# Redesigning a minibinder against VscJ2, one substitution at a time

The binder covers a helical face and a neighbouring sheet on VscJ2, a putative type III secretion system apparatus protein from Gammaproteobacteria. Both surfaces mix nonpolar patches with charged and polar side chains. Helices 1 and 2 of the 94-residue minibinder lie along the helical face, while the end of helix 2 and helices 3 and 4 meet the sheet.

Target sequence: MIRRIWFYLVISLMLAGCGTQGQSKIATFESADLANKVVVMLNKHQIPSTLSVQKELYSVSVDESNEMKARELLTTFNFYFEKEDLNDLLESKFASLSKLEQVKSNFLQSREISNKLSVMPNIFRVSVVVTGSQKKRISVLILSLSELDSENKANIEQFLKGTLESEDKLTVSYFVQAS

Starting binder: SEIEEILRVLLEILERLLEILRDNPDDEEIKEEVKELLEKVLEKLVEIEDDDDDDDDEIDDLEDKVHMKILIVLFMANTDGNWDEYDKIINANQ

All structures and outcomes here are computed rather than measured, with each substitution judged by how a structure prediction model scores the interface.

## Round 1: F75M

Binder F75, on helix 3, rests against R125, S127, L141 and L143 of the target's sheet. With methionine here, predicted affinity increases greatly, and F75M enters the running best. M75 keeps the contacts with target S127 and L141. A flexible nonpolar chain may fit this surface more easily than a rigid ring.

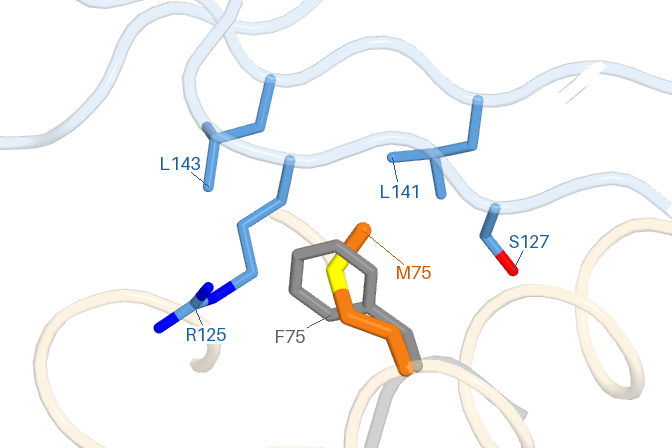
F75M beside target R125, S127, L141 and L143, with the old side chain gray, the new one orange and target residues blue. Here and below, any dashes link polar atoms that lie close in one sampled model; the text follows the consensus of the predictions, so the two can differ.

## Round 2: H67E

Binder H67, on helix 3, touches target V129, T131, R137 and S139, hydrogen bonding to T131 and S139. The glutamate variant ranks far lower and is dropped. E67 contacts only target R137, forming a salt bridge, as binder E49 now does too. Charge pairing apparently cannot replace the histidine's fit across the strands.

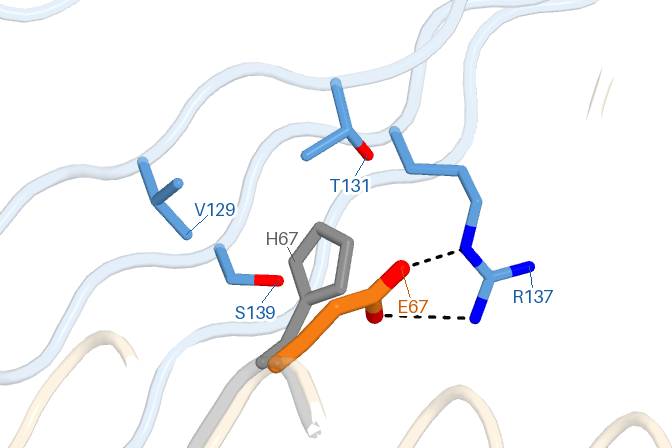
H67E with target V129, T131, R137 and S139.

## Round 3: I70F

Further along helix 3, binder I70 lies against target V129. Phenylalanine gives a much poorer predicted binder, so isoleucine stays. F70 still meets V129, but contacts shift along helix 2, where binder V46 trades target K99 and Q102 for V103 and T131. The larger ring may displace that helix.

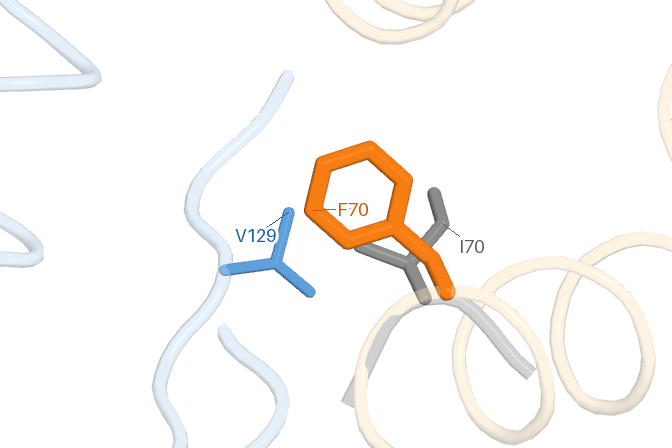
I70F next to target V129.

## Round 4: E49L

Binder E49, late in helix 2, hydrogen bonds to target T131 and the backbone of G132. The predicted effect of leucine is strongly negative, and it is set aside. L49 touches the same residues without the hydrogen bonds, suggesting that this spot needs a polar partner.

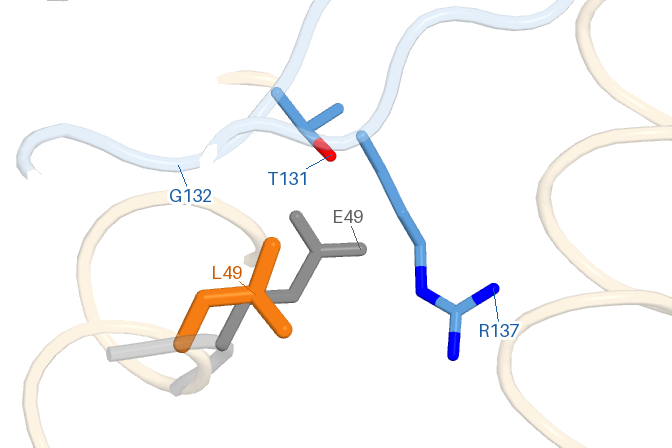
E49L with target T131, G132 and R137.

## Round 5: K44F

On helix 2, binder K44 leans on target F94. The phenylalanine variant is inferior by the score and is not kept. F44 reaches target L90 as well as F94, so the contacts alone do not explain the decline.

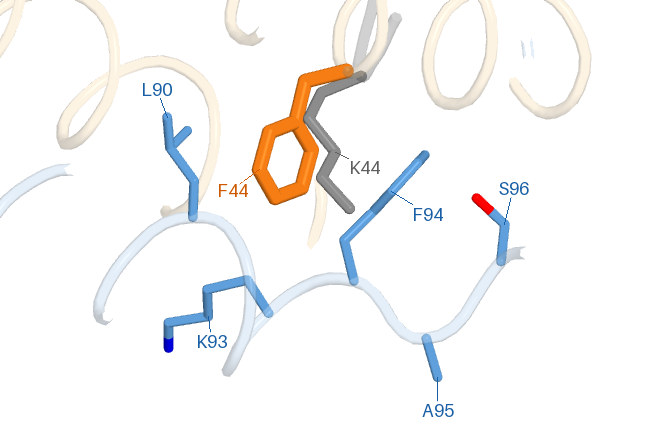
K44F near target L90, K93 and F94.

## Round 6: L71F

Binder L71, on helix 3, nestles among target S127, V128, V129, S139, V140 and L141, with a backbone hydrogen bond to S127. Predicted affinity decreases sharply with phenylalanine, and leucine remains. The model can no longer place the binder with confidence, possibly because the ring is too bulky for this site.

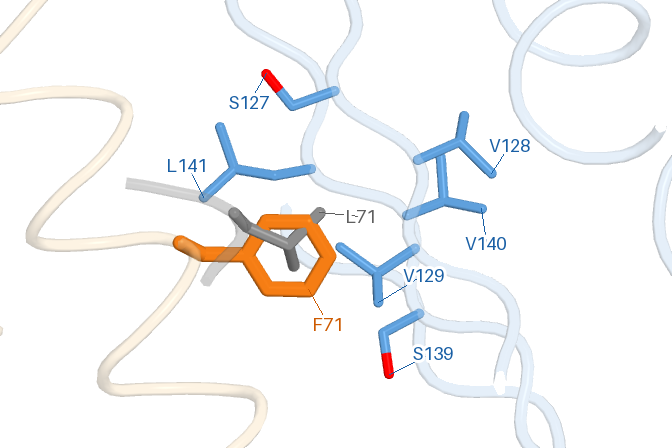
L71F among target S127, V129, S139 and L141.

## Round 7: E85L

On helix 4, binder E85 contacts target L143 and Q177. Leucine ranks about level with the running best, which stays as it is. L85 retains only the L143 contact, so the charge and the contact with Q177 seem to matter little.

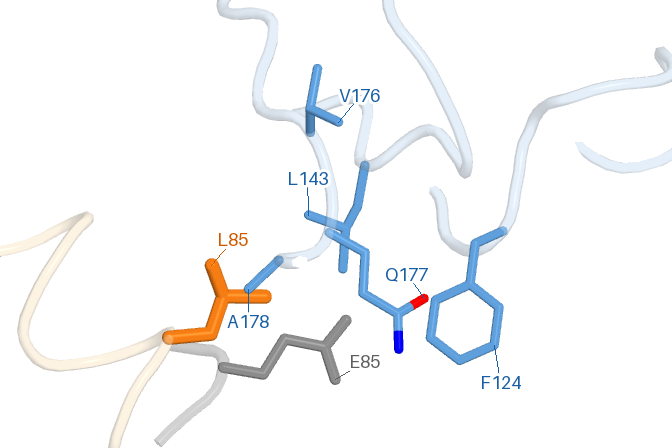
E85L near target F124, L143 and Q177.

## Round 8: E43W

Binder E43, on helix 2, touches target K99, L100 and V103 and hydrogen bonds to the L100 backbone. Tryptophan ranks lower and is discarded. W43 meets target F94, V103 and F107 but loses the hydrogen bond. Distant contacts also go, including the salt bridge from binder R16 to target D85, so the large ring may shift the binder.

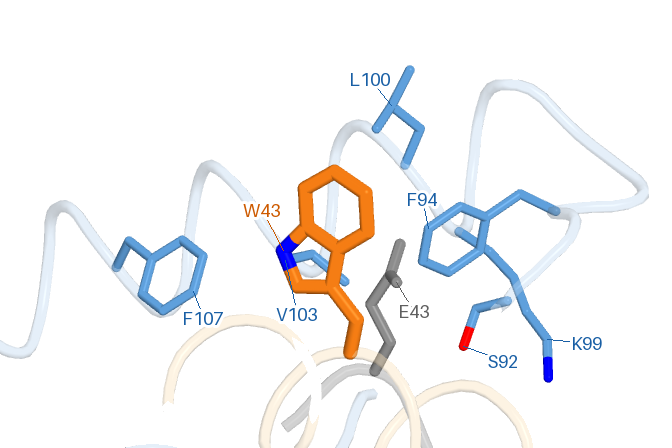
E43W with target F94, K99, L100, V103 and F107.

## Round 9: E47M

Binder E47, a turn further along helix 2, only grazes target A95, S96 and K99. The predicted effect of methionine is negative, so glutamate stays. M47 settles against K99, while binder L42 loses target V103 and binder E43 loses its hydrogen bond to target L100. These losses may outweigh the closer contact.

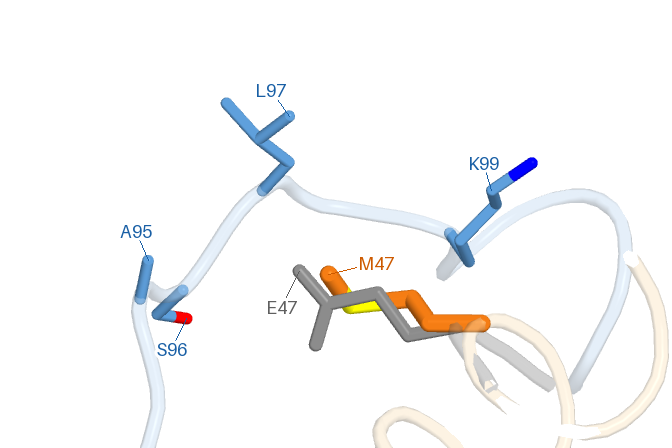
E47M beside target A95, S96, L97 and K99.

## Round 10: K40F

Binder K40, on helix 2, hydrogen bonds to target N87, touches L90 and forms a salt bridge with E91. Phenylalanine makes a poorer predicted binder and is left behind. F40 keeps only the L90 contact. Losing the polar links probably costs more than is gained from a new salt bridge between binder E5 and target K93.

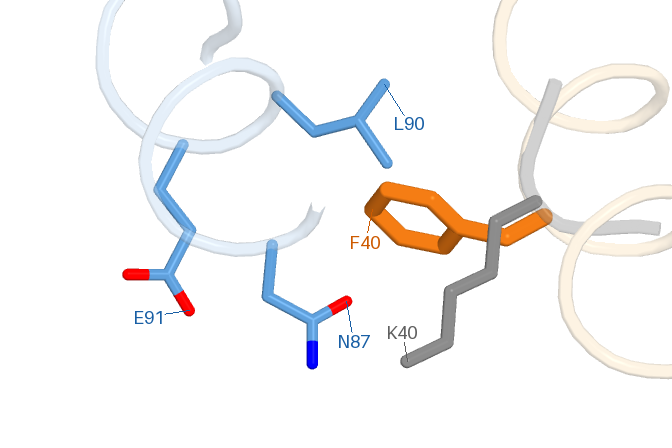
K40F with target N87, L90 and E91.

## Round 11: V41Y

Next along helix 2, binder V41 makes only glancing contact with target L90. Tyrosine is far inferior by the score, and valine is retained. No reliable binding arrangement emerges. A large polar ring may crowd either the interface or the binder's own helices.

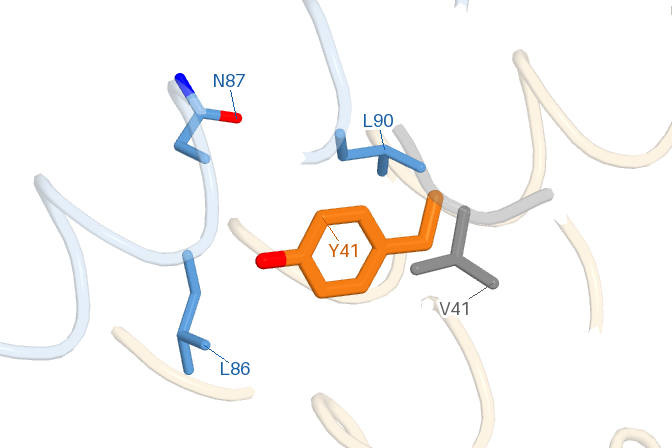
V41Y near target L86, N87 and L90.

## Round 12: D50W

Near the end of helix 2, binder D50 hydrogen bonds to S133 in a target loop. Predicted affinity decreases greatly with tryptophan, which is not adopted. W50 finds no stable partner, and binder E43 and E49 lose their hydrogen bonds to target L100 and T131. The small acidic residue may help hold this helix in place.

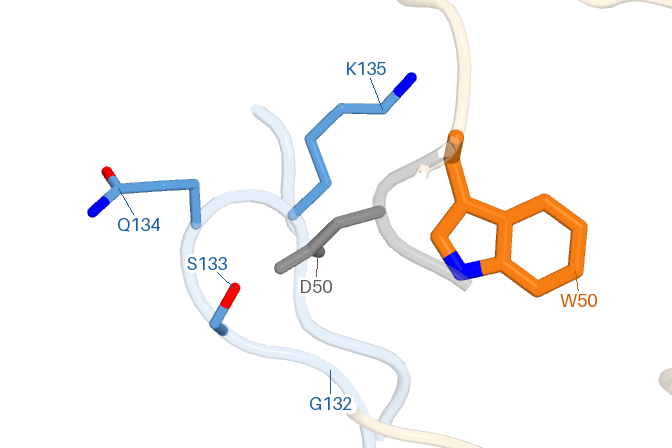
D50W beside target G132, S133, Q134 and K135.

## Round 13: I6F

Binder I6, on helix 1, sits against target F94. The predicted effect of phenylalanine is roughly neutral, and the running best keeps isoleucine. F6 touches the same residue, so either nonpolar shape seems acceptable.

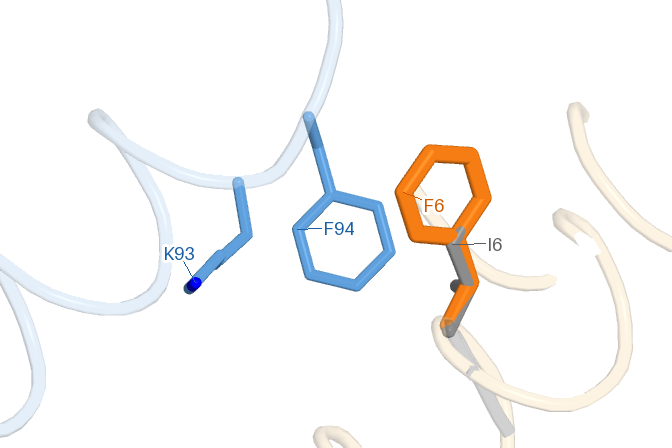
I6F with target K93 and F94.

## Round 14: E63I

Binder E63, on helix 3, lies along target R137 and forms a salt bridge with it. Isoleucine gives a better predicted binder, and E63I joins F75M in the running best. I63 still touches R137, while binder E49 takes up a salt bridge to that arginine and gains packing against target T131 and G132. Removing an acid from this acidic cluster may free R137 to pair with E49.

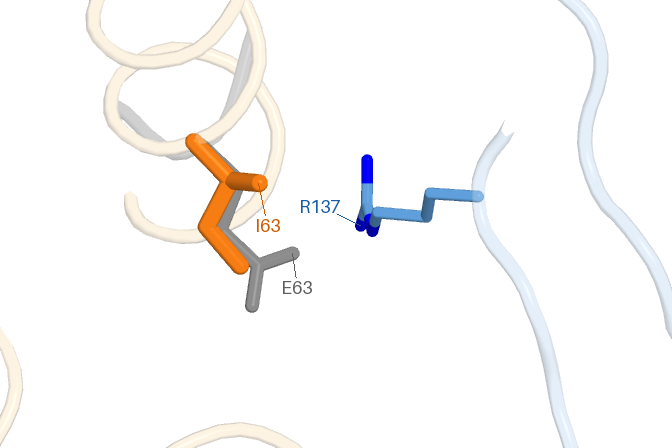
E63I next to target R137.

## Round 15: E33S

Early in helix 2, binder E33 touches target F79 and forms a salt bridge with K83. Predicted affinity is about unchanged with serine, which is not carried forward. S33 contacts both residues without the salt bridge, suggesting that this charge pair is dispensable.

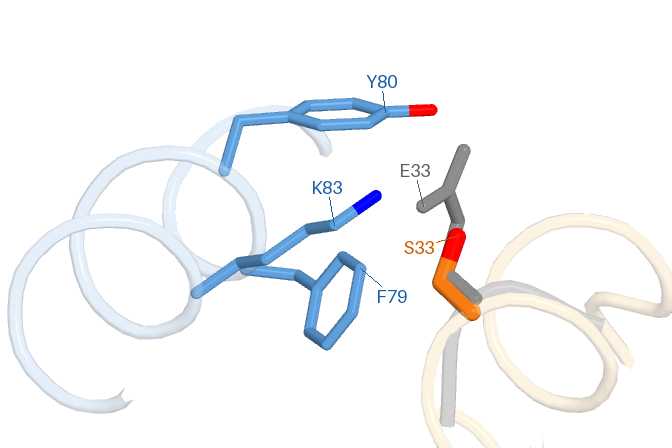
E33S near target F79, Y80 and K83.

## Round 16: H67E

This substitution returns on a binder that now carries E63I. Binder H67 still contacts target V129, T131, R137 and S139. The variant ranks far lower, and histidine stays. This time E67 keeps the hydrogen bonds to T131 and S139 and pairs with R137, yet it again lacks the packing against V129, T131 and S139. Both attempts point to the ring's fit, or the cost of an added negative charge, as the likely cause.

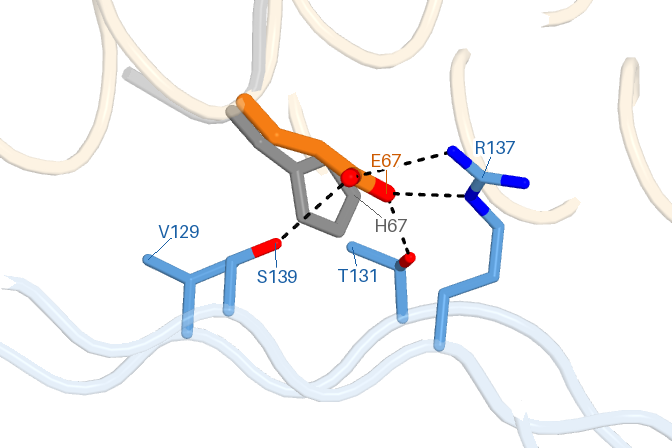
H67E among target V129, T131, R137 and S139.

## Round 17: D64A

Binder D64, on helix 3, forms salt bridges with target R137 and K169. Alanine is inferior by the score, so aspartate is kept. A64 has no lasting contact with the target, and the missing charge pairs probably account for the drop.

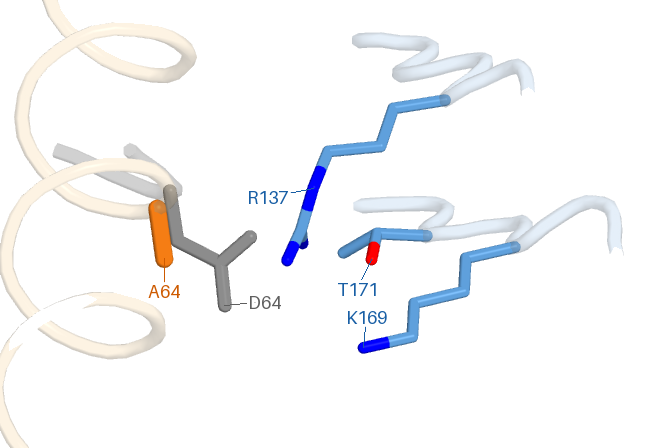
D64A with target R137, K169 and T171.

## What the predictions favor

The overall best design carries F75M+E63I. It ranks far higher than the starting binder, and its interface is predicted with confidence.

Final binder: SEIEEILRVLLEILERLLEILRDNPDDEEIKEEVKELLEKVLEKLVEIEDDDDDDDDEIDDLIDKVHMKILIVLMMANTDGNWDEYDKIINANQ

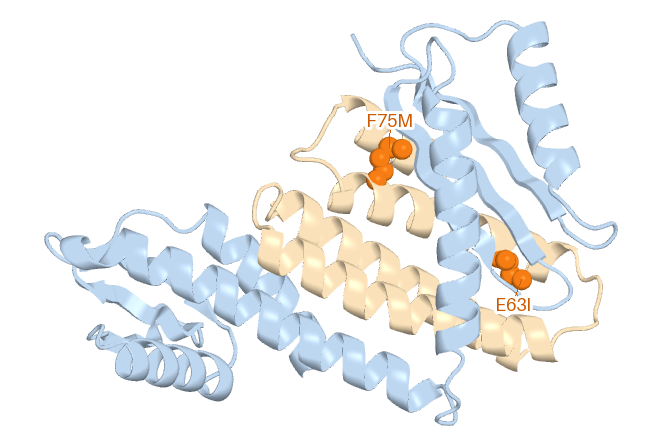
The final complex, with the target pale blue, the binder pale orange and the F75M+E63I side chains as orange spheres.

Against the target's sheet, binder helix 3 carries much of the interface. The predictions favor histidine at 67, which combines packing with hydrogen bonds, and nonaromatic, nonpolar side chains at I70, L71 and M75. Phenylalanine ranks far lower at each of those three positions. Around target R137, the favored binder arrangement is isoleucine at 63 with acids kept at 49 and 64.

Along helix 2, the predictions favor the polar binder residues K40, E43, E49 and D50, which hydrogen bond to the target, and the small V41. Bulky or nonpolar replacements on this helix are best avoided, since every one tried ranks lower, including those at 44 and 47 that add contact. Binder positions 6, 33 and 85 appear more forgiving, accepting the substitutions tried with little change in predicted affinity.